# A nanobody against the helical edge of a Triparma glutaredoxin domain

A surface that mixes small nonpolar side chains with long charged ones poses a double problem. A binder must fit closely against alanines that offer little to grip, while finding partners for lysines and arginines that would otherwise be solvated by water. The site studied here, on a glutaredoxin domain-containing protein from Triparma, was such a surface, and the binder was a nanobody (VHH). All structures and effects on binding were computed, by predicting each complex and scoring its interface, and none was measured.

Target sequence: MQEKGCEVQQLLQIPVSSQMGGTTNQMGGTTSSTIENPTSFVSEKLESEKAVLFSKSYCPSCRATKKLLDGLGMDYDLYELDSFGEPRNGPVQQALQKHSGIVSTPQLFFKGSFIGDNSQLQRMGGEKIKAALR

Starting nanobody: QVQLQESGGGLVQAGGSLRLSCKASGITLSRYYMTWYRQAPGKERELVALIMNNGSTTTVDSVKGRFTISRDNVQNTVYLEMNNLKPEDTAVYYCNAFLVISGDEYWGQGTQVTVSS

Predicted complex (target, then binder):
């Protein structure tokens, strides 16, 4: 699997001249998150008895993981971090990093344990994923 | 160079117990997902039990409560404790080591378990 992490492709194309003096670089609308306590947000979601997928909706690796899990019939809670205004490598991703060791999305957790990112899940294959999520 | 050597199989009466061992050389087991699979004659190989690199374990429903997977990092060995054995547990049991980060995968040669009624 040759999927890249999501931090590479979310940069918006902003002309250099539009960033000078008279304009802001807030055209992306995602420079801040609406989540006031990222550490608590993550800790709460990781207490679930279900698998939990942290994702960004625009990320190809995140879409591949959702396709894989859906195709296997796995039951999981989905948190699209961009819908909360999470910026690139934002505070929720930094809180996730303390649990998984990575900052990129996607990240799949089950009963508080990090299971894998997209590349790791694709390598595991369906049988091992089903066993890991039982 | 990497070897997984299963042992502990044999013939046992229904209701009996067996302990399978899978001793590894050439790898450090604690870094791997370790899995027991089984294959009965004429059937597809199926996953029976998994121990993840973080130590979490699971078993499939058909053996839940009867089989337990465990790992001994000092002996570099994975075990499958099989209790209350049934004739349908008759199969060749295979040990599998899978390193998630690289996709490296190794198989043992298998050990026969035969449960007579």
């Amino acid at each position: 699997m040759q999927e890249k992490g999501c931090e590479v492709q979310q940069l918006l194309q902003i002309p250099v001249s539009s960033q000078m003096g008279g304009t802001t670089n807030q055209m992306g609308g995602t420079t801040s998150s609406t989540i006031e306590n990222p550490t608590s947000f993550v800790s709460e979601k990781l207490e679930s008895e279900k698998a939990v997928l942290f994702s960004k909706s625009y990320c190809p690796s995140c879409r591949a993981t959702k396709k894989l899990l859906d195709g296997l019939g796995m039951d999981y809670d989905l948190y699209e971090l961009d819908s909360f205004g999470e910026p690139r490598n934002g505070p929720v991703q930094q809180a996730l990093q303390k649990h998984s060791g990575i900052v990129s999305t996607p990240q799949l957790f089950f009963k508080g344990s990090f299971i894998g990112d997209n590349s790791q899940l694709q390598r595991m294959g369906g049988e091992k994923i089903k066993a890991a999520l039982r | 160079q990497v070897q997984l050597q299963e042992s502990g199989g044999g013939l046992v009466q229904a209701g009996g117990s067996l302990r399978l061992s899978c001793k590894a050389s050439g790898i450090t087991l604690s870094r791997y997902y370790m899995t027991w699979y089984r294959q009965a004659p004429g059937k597809e190989r199926e996953l029976v039990a998994l121990i993840m690199n973080n130590g979490s374990t699971t078993t499939v429903d058909s053996v839940k409560g009867r089989f337990t997977i465990s790992r001994d990092n000092v002996q570099n060995t994975v075990y499958l404790e099989m209790n209350n054995l049934k004739p349908e547990d008759t199969a060749v049991y295979y040990c599998n080591a899978f390193l998630v980060i690289s996709g490296d995968e190794y198989w043992g040669q298998g050990t026969q378990v035969t449960v007579s009624s």

Residues are numbered sequentially along each chain, without an antibody numbering scheme.

In the starting model, the target's Lys128 formed hydrogen bonds with the nanobody's Tyr37 and Asn96 and a salt bridge with its Glu105. In the CDR3 loop, Phe98 and Val100 covered the target around Met124, and the backbone of Val100 and Ile101 hydrogen-bonded to target Arg123. Framework Leu47 lay against target Glu127, Lys128 and Ala131, while CDR2 faced Ala131 and Ala132. Each mutant was made from the running best and compared with it.

## CDR2 and the end of the target helix

The first mutation changed threonine 58 to serine, in CDR2, where the threonine had rested against target Ala131. The mutant was a far better predicted binder and became the running best. Ser58 formed a hydrogen bond to the backbone of Ala131 and touched target Arg134. Both side chains carry a hydroxyl, so removing the methyl branch probably let that group turn toward the backbone.

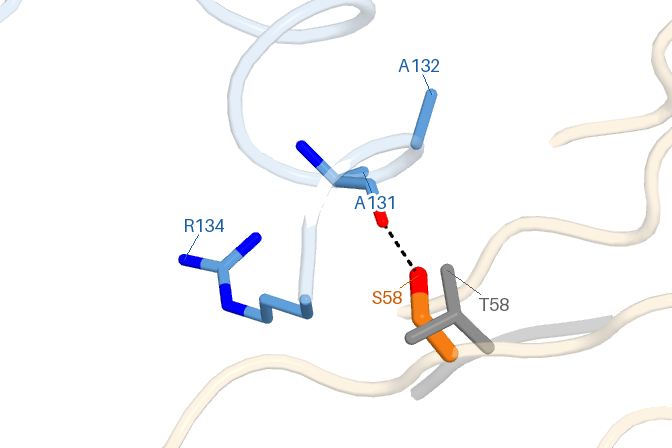
Threonine 58 to serine, with the old side chain in gray, the new one in orange, and target Ala131, Ala132 and Arg134 in blue. Throughout, dashed lines are the polar contacts of just the one model drawn; the description keeps to bonds found in a majority of the models.

Serine 58 to aspartate put a carboxylate in place of the hydroxyl bonded to target Ala131. This was computed to be strongly unfavorable, and serine stayed. The complex could not be modelled reliably, so the new contacts were unknown. A plausible cause is that aspartate cannot donate a hydrogen bond and is repelled by the carbonyl oxygens exposed at the end of a helix.

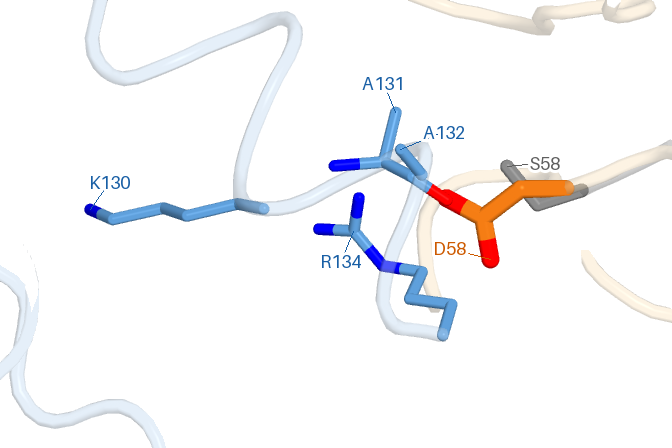
Serine 58 to aspartate, laid onto the earlier design's pose beside target Lys130, Ala131, Ala132 and Arg134.

Methionine 52 to leucine altered a CDR2 residue that lay against target Ala132. The mutant was predicted to bind more weakly and was set aside. Leu52 only grazed target Ile115 and Ala132, although the nanobody's Tyr33 gained a hydrogen bond to the Ile115 backbone. The shorter, branched leucine apparently could not follow the surface as flexible methionine did.

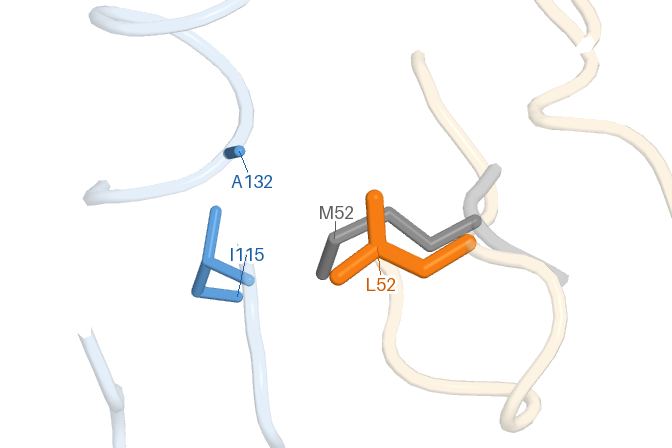
Methionine 52 to leucine, with target Ile115 and Ala132.

Serine 56 to arginine lengthened a CDR2 side chain that had made no consistent contact with the target. Superior by the score, this mutant became the running best. Arg56 lay against target Phe110 and hydrogen-bonded to the backbone of Ala132 and Arg134. It also came near the positive charge of target Lys111, but the added contacts seem to have outweighed any repulsion.

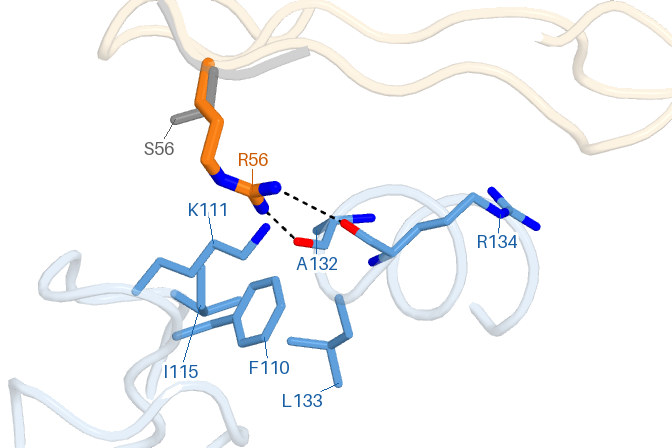
Serine 56 to arginine, with target residues including Phe110, Lys111, Ala132 and Arg134.

## The helix face from Met124 to Ala132

In CDR1, tyrosine 33 to tryptophan enlarged a ring that had contacted target Met124. The mutant was predicted to bind more tightly, and Trp33 was carried forward with Arg56 and Ser58. The indole kept the contact with Met124 and extended to target Lys128 and Ala132. These residues lie on successive turns of one helix face, and the broader ring probably helped by covering their nonpolar parts together.

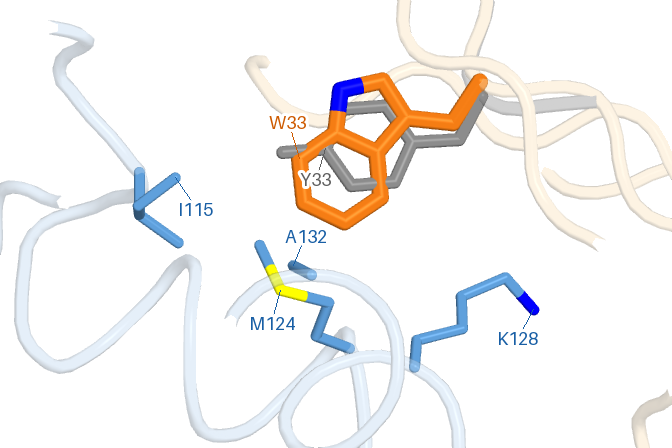
Tyrosine 33 to tryptophan, with target Ile115, Met124, Lys128 and Ala132.

Phenylalanine 98 to glycine removed the CDR3 ring that lay across target Arg123, Met124 and Lys128. The result was a far poorer predicted binder, and it was not kept. Gly98 had no lasting contact with the target. Lys128 also lost its hydrogen bond to the nanobody's Tyr37 and its salt bridge to Glu105, while Trp33 picked up target Ile115. The ring may therefore have both buried surface and held the lysine among its polar partners, though glycine could also have loosened the loop.

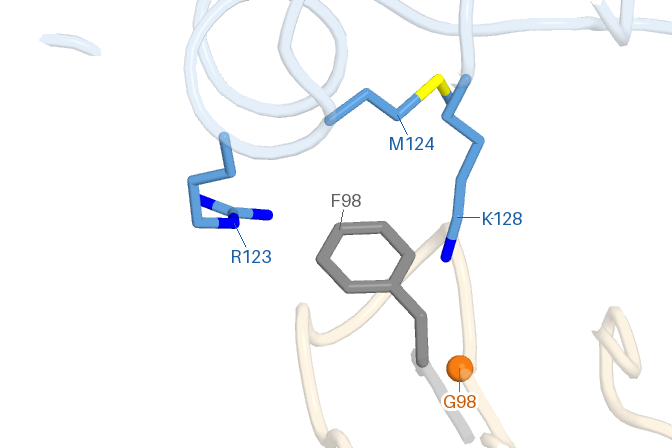
Phenylalanine 98 to glycine, with target Arg123, Met124 and Lys128.

Leucine 50 to isoleucine moved the branch point of a CDR2 side chain that covered target Ala131 and Ala132. Predicted binding was essentially unchanged, so the running best kept leucine. Ile50 touched only Ala131, which suggested that a nonpolar residue of the same size could serve without reproducing every contact.

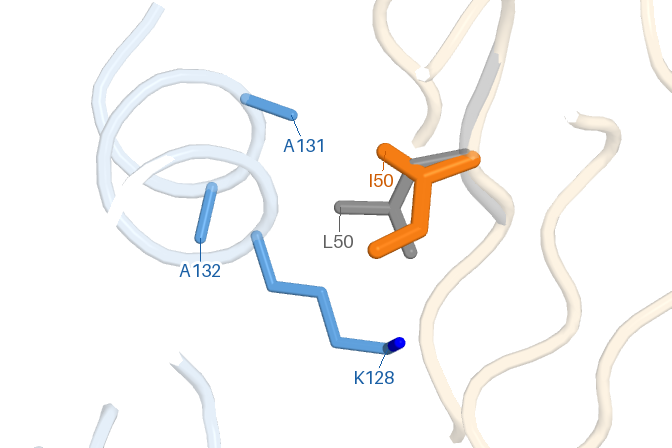
Leucine 50 to isoleucine, with target Lys128, Ala131 and Ala132.

Leucine 50 to arginine placed a long, charged side chain at the position facing the same two alanines. By the score the mutant was far inferior, and leucine again remained. No dependable binding arrangement emerged. Arginine probably lacked room over the alanines and would have brought a poorly solvated positive charge close to target Lys128.

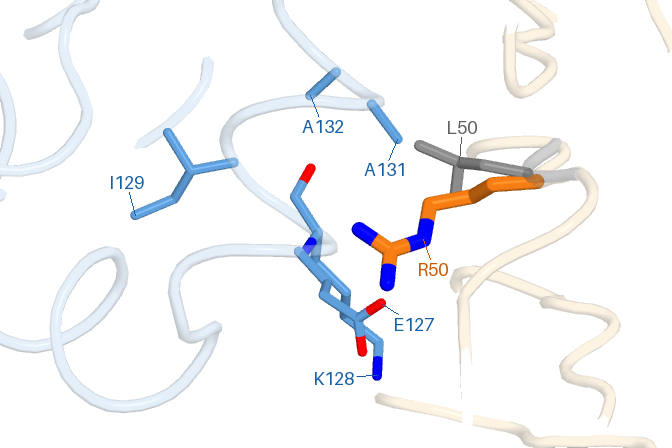
Leucine 50 to arginine, laid onto the earlier design's pose near target Glu127, Lys128, Ala131 and Ala132.

Phenylalanine 98 to leucine exchanged the ring spanning target Arg123, Met124 and Lys128 for an aliphatic group. The mutation was computed to be unfavorable and was dropped. Leu98 still reached Met124 and Lys128 but missed Arg123, and the nanobody's Trp33 again gained contact with target Ile115. The penalty was smaller than with glycine, consistent with a position that rewarded broad nonpolar coverage.

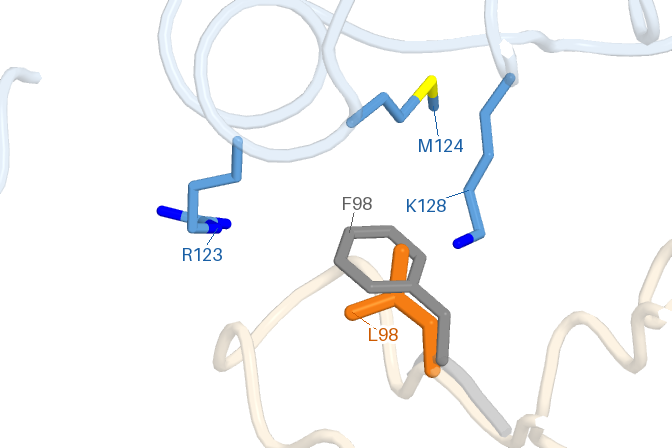
Phenylalanine 98 to leucine, with target Arg123, Met124 and Lys128.

Threonine 35 to phenylalanine added bulk at a CDR1 position that had only brushed target Lys128. The mutant was neither a better nor a poorer predicted binder, and threonine was retained. Phe35 pressed against Lys128, but the hydrogen bond between that lysine and the nanobody's Asn96 disappeared. The gain in packing and the polar loss may have cancelled.

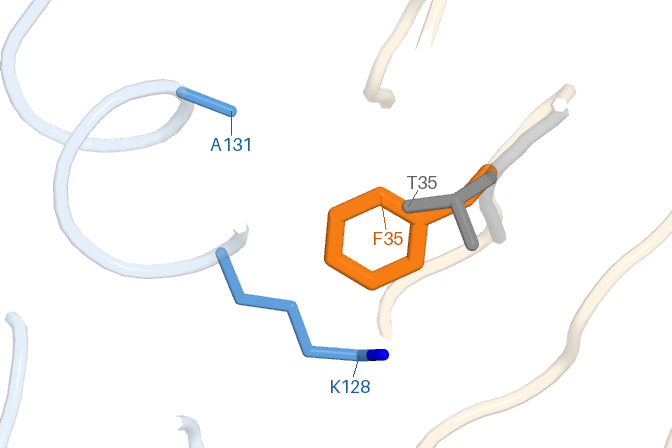
Threonine 35 to phenylalanine, with target Lys128 and Ala131.

## The target backbone around Ala131 and Ala132

Serine 58 to valine substituted a branched hydrocarbon for the side chain that hydrogen-bonded to the backbone of target Ala131. Binding was predicted to be weaker, so serine stayed. Val58 made nonpolar contact with target Ala131 and Arg134, which apparently did not repay the loss of the hydrogen bond.

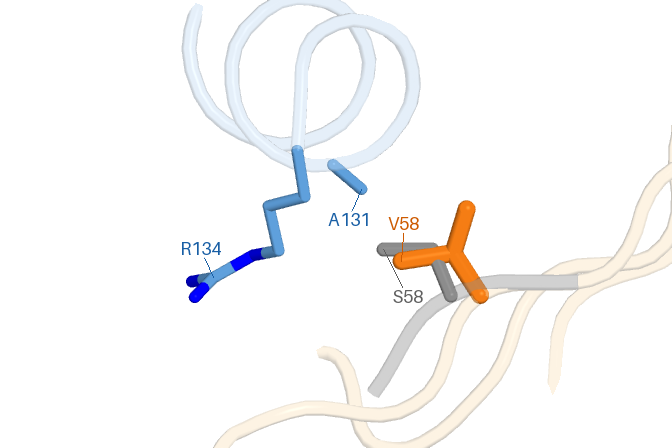
Serine 58 to valine, with target Ala131 and Arg134.

Serine 58 to tyrosine moved the hydroxyl that had engaged target Ala131 to the far end of an aromatic ring. This mutant was inferior by the score and was not adopted. Tyr58 leaned on target Ala131 and Arg134 without forming the backbone bond. Taken with threonine, aspartate and valine, it suggested that the position needed a hydrogen-bond donor on a short, unbranched side chain.

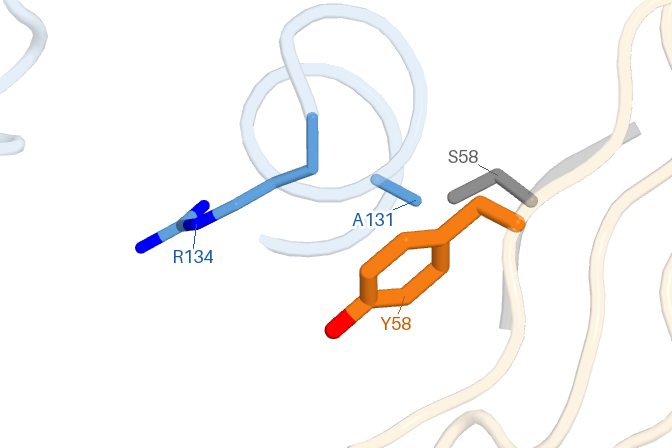
Serine 58 to tyrosine, with target Ala131 and Arg134.

Threonine 59 to valine swapped a hydroxyl for a methyl group in a CDR2 residue that had only glancing contact with target Arg134. The mutation was computed to be neutral, and the running best stood. Val59 remained just as peripheral, which probably explains why its polarity mattered little.

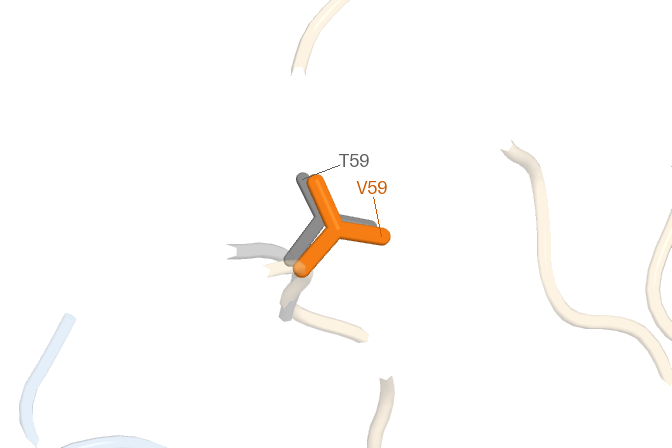
Threonine 59 to valine, with no target residue near enough to be drawn.

Arginine 56 to valine shortened the side chain that, in the running best, rested on target Phe110, sat near Lys111 and bonded to the Ala132 backbone. The mutant was a poorer predicted binder, and arginine was kept. Val56 merely skimmed target Ser113. Like the original serine, it seemed too short to engage this edge, and relief of the repulsion from Lys111 did not appear to compensate.

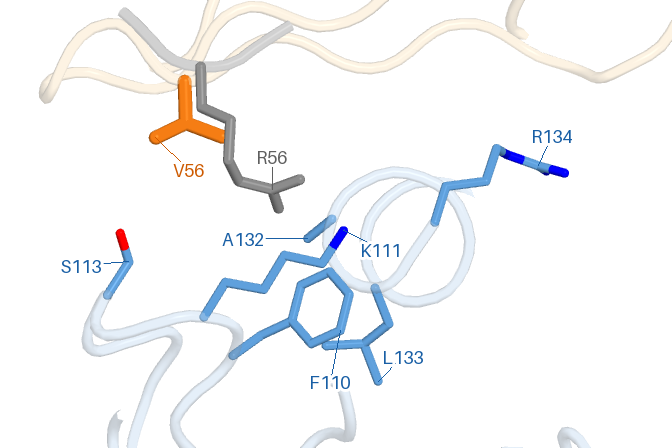
Arginine 56 to valine, with target residues including Phe110, Lys111, Ser113 and Ala132.

Leucine 50 to glutamine introduced a neutral amide where leucine had covered target Ala131 and Ala132. It was predicted to bind more weakly, leaving the running best unchanged. Gln50 kept contact with Ala131 and formed a hydrogen bond to the backbone of Ala132. That bond probably failed to pay for stripping water from the amide and giving up nonpolar packing.

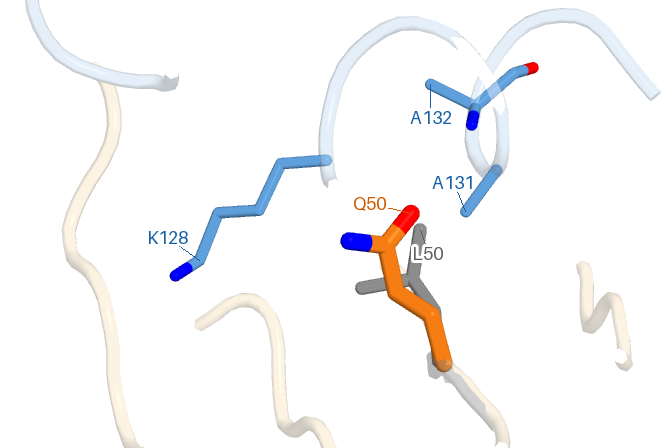
Leucine 50 to glutamine, with target Lys128, Ala131 and Ala132.

## The interface as a whole

The best design overall combined tyrosine 33 to tryptophan, serine 56 to arginine and threonine 58 to serine. It was a far better predicted binder than the starting nanobody, and its interface was modelled with confidence. The original framework and CDR3 contacts persisted, and the unmutated Asn54 formed a hydrogen bond to target Ser113.

Final nanobody: QVQLQESGGGLVQAGGSLRLSCKASGITLSRYWMTWYRQAPGKERELVALIMNNGRTSTVDSVKGRFTISRDNVQNTVYLEMNNLKPEDTAVYYCNAFLVISGDEYWGQGTQVTVSS

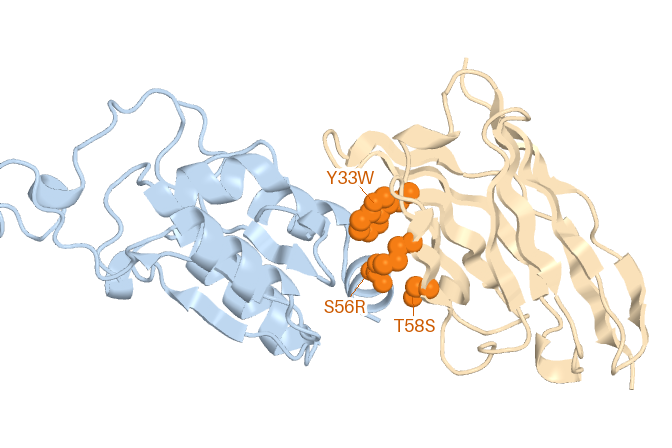
The final complex, with the target in pale blue, the nanobody in pale orange and the side chains that differ from the start as orange spheres.

Along the target helix, the predictions favored large aromatic side chains, tryptophan at nanobody position 33 and phenylalanine at 98, over target Met124 and Lys128. Against the target's alanines they favored leucine or isoleucine at 50, and methionine over leucine at 52. The nanobody's Tyr37, Asn96 and Glu105 supplied polar partners for Lys128, and Leu47, Val100 and Ile101 added backbone hydrogen bonds, although none of these was tested by mutation.

At the end of the helix, the predictions favored hydrogen-bond donors matched to their distance from the target backbone: a short serine at nanobody position 58 and a long arginine at 56. They disfavored smaller residues at 98, short ones at 56, polar or charged ones at 50, and branched, bulky or acidic ones at 58. The mutations tried at 35 and 59 made little difference. Overall, the modelled site was best served by broad nonpolar cover on the helix face, with well-placed donors at its rim.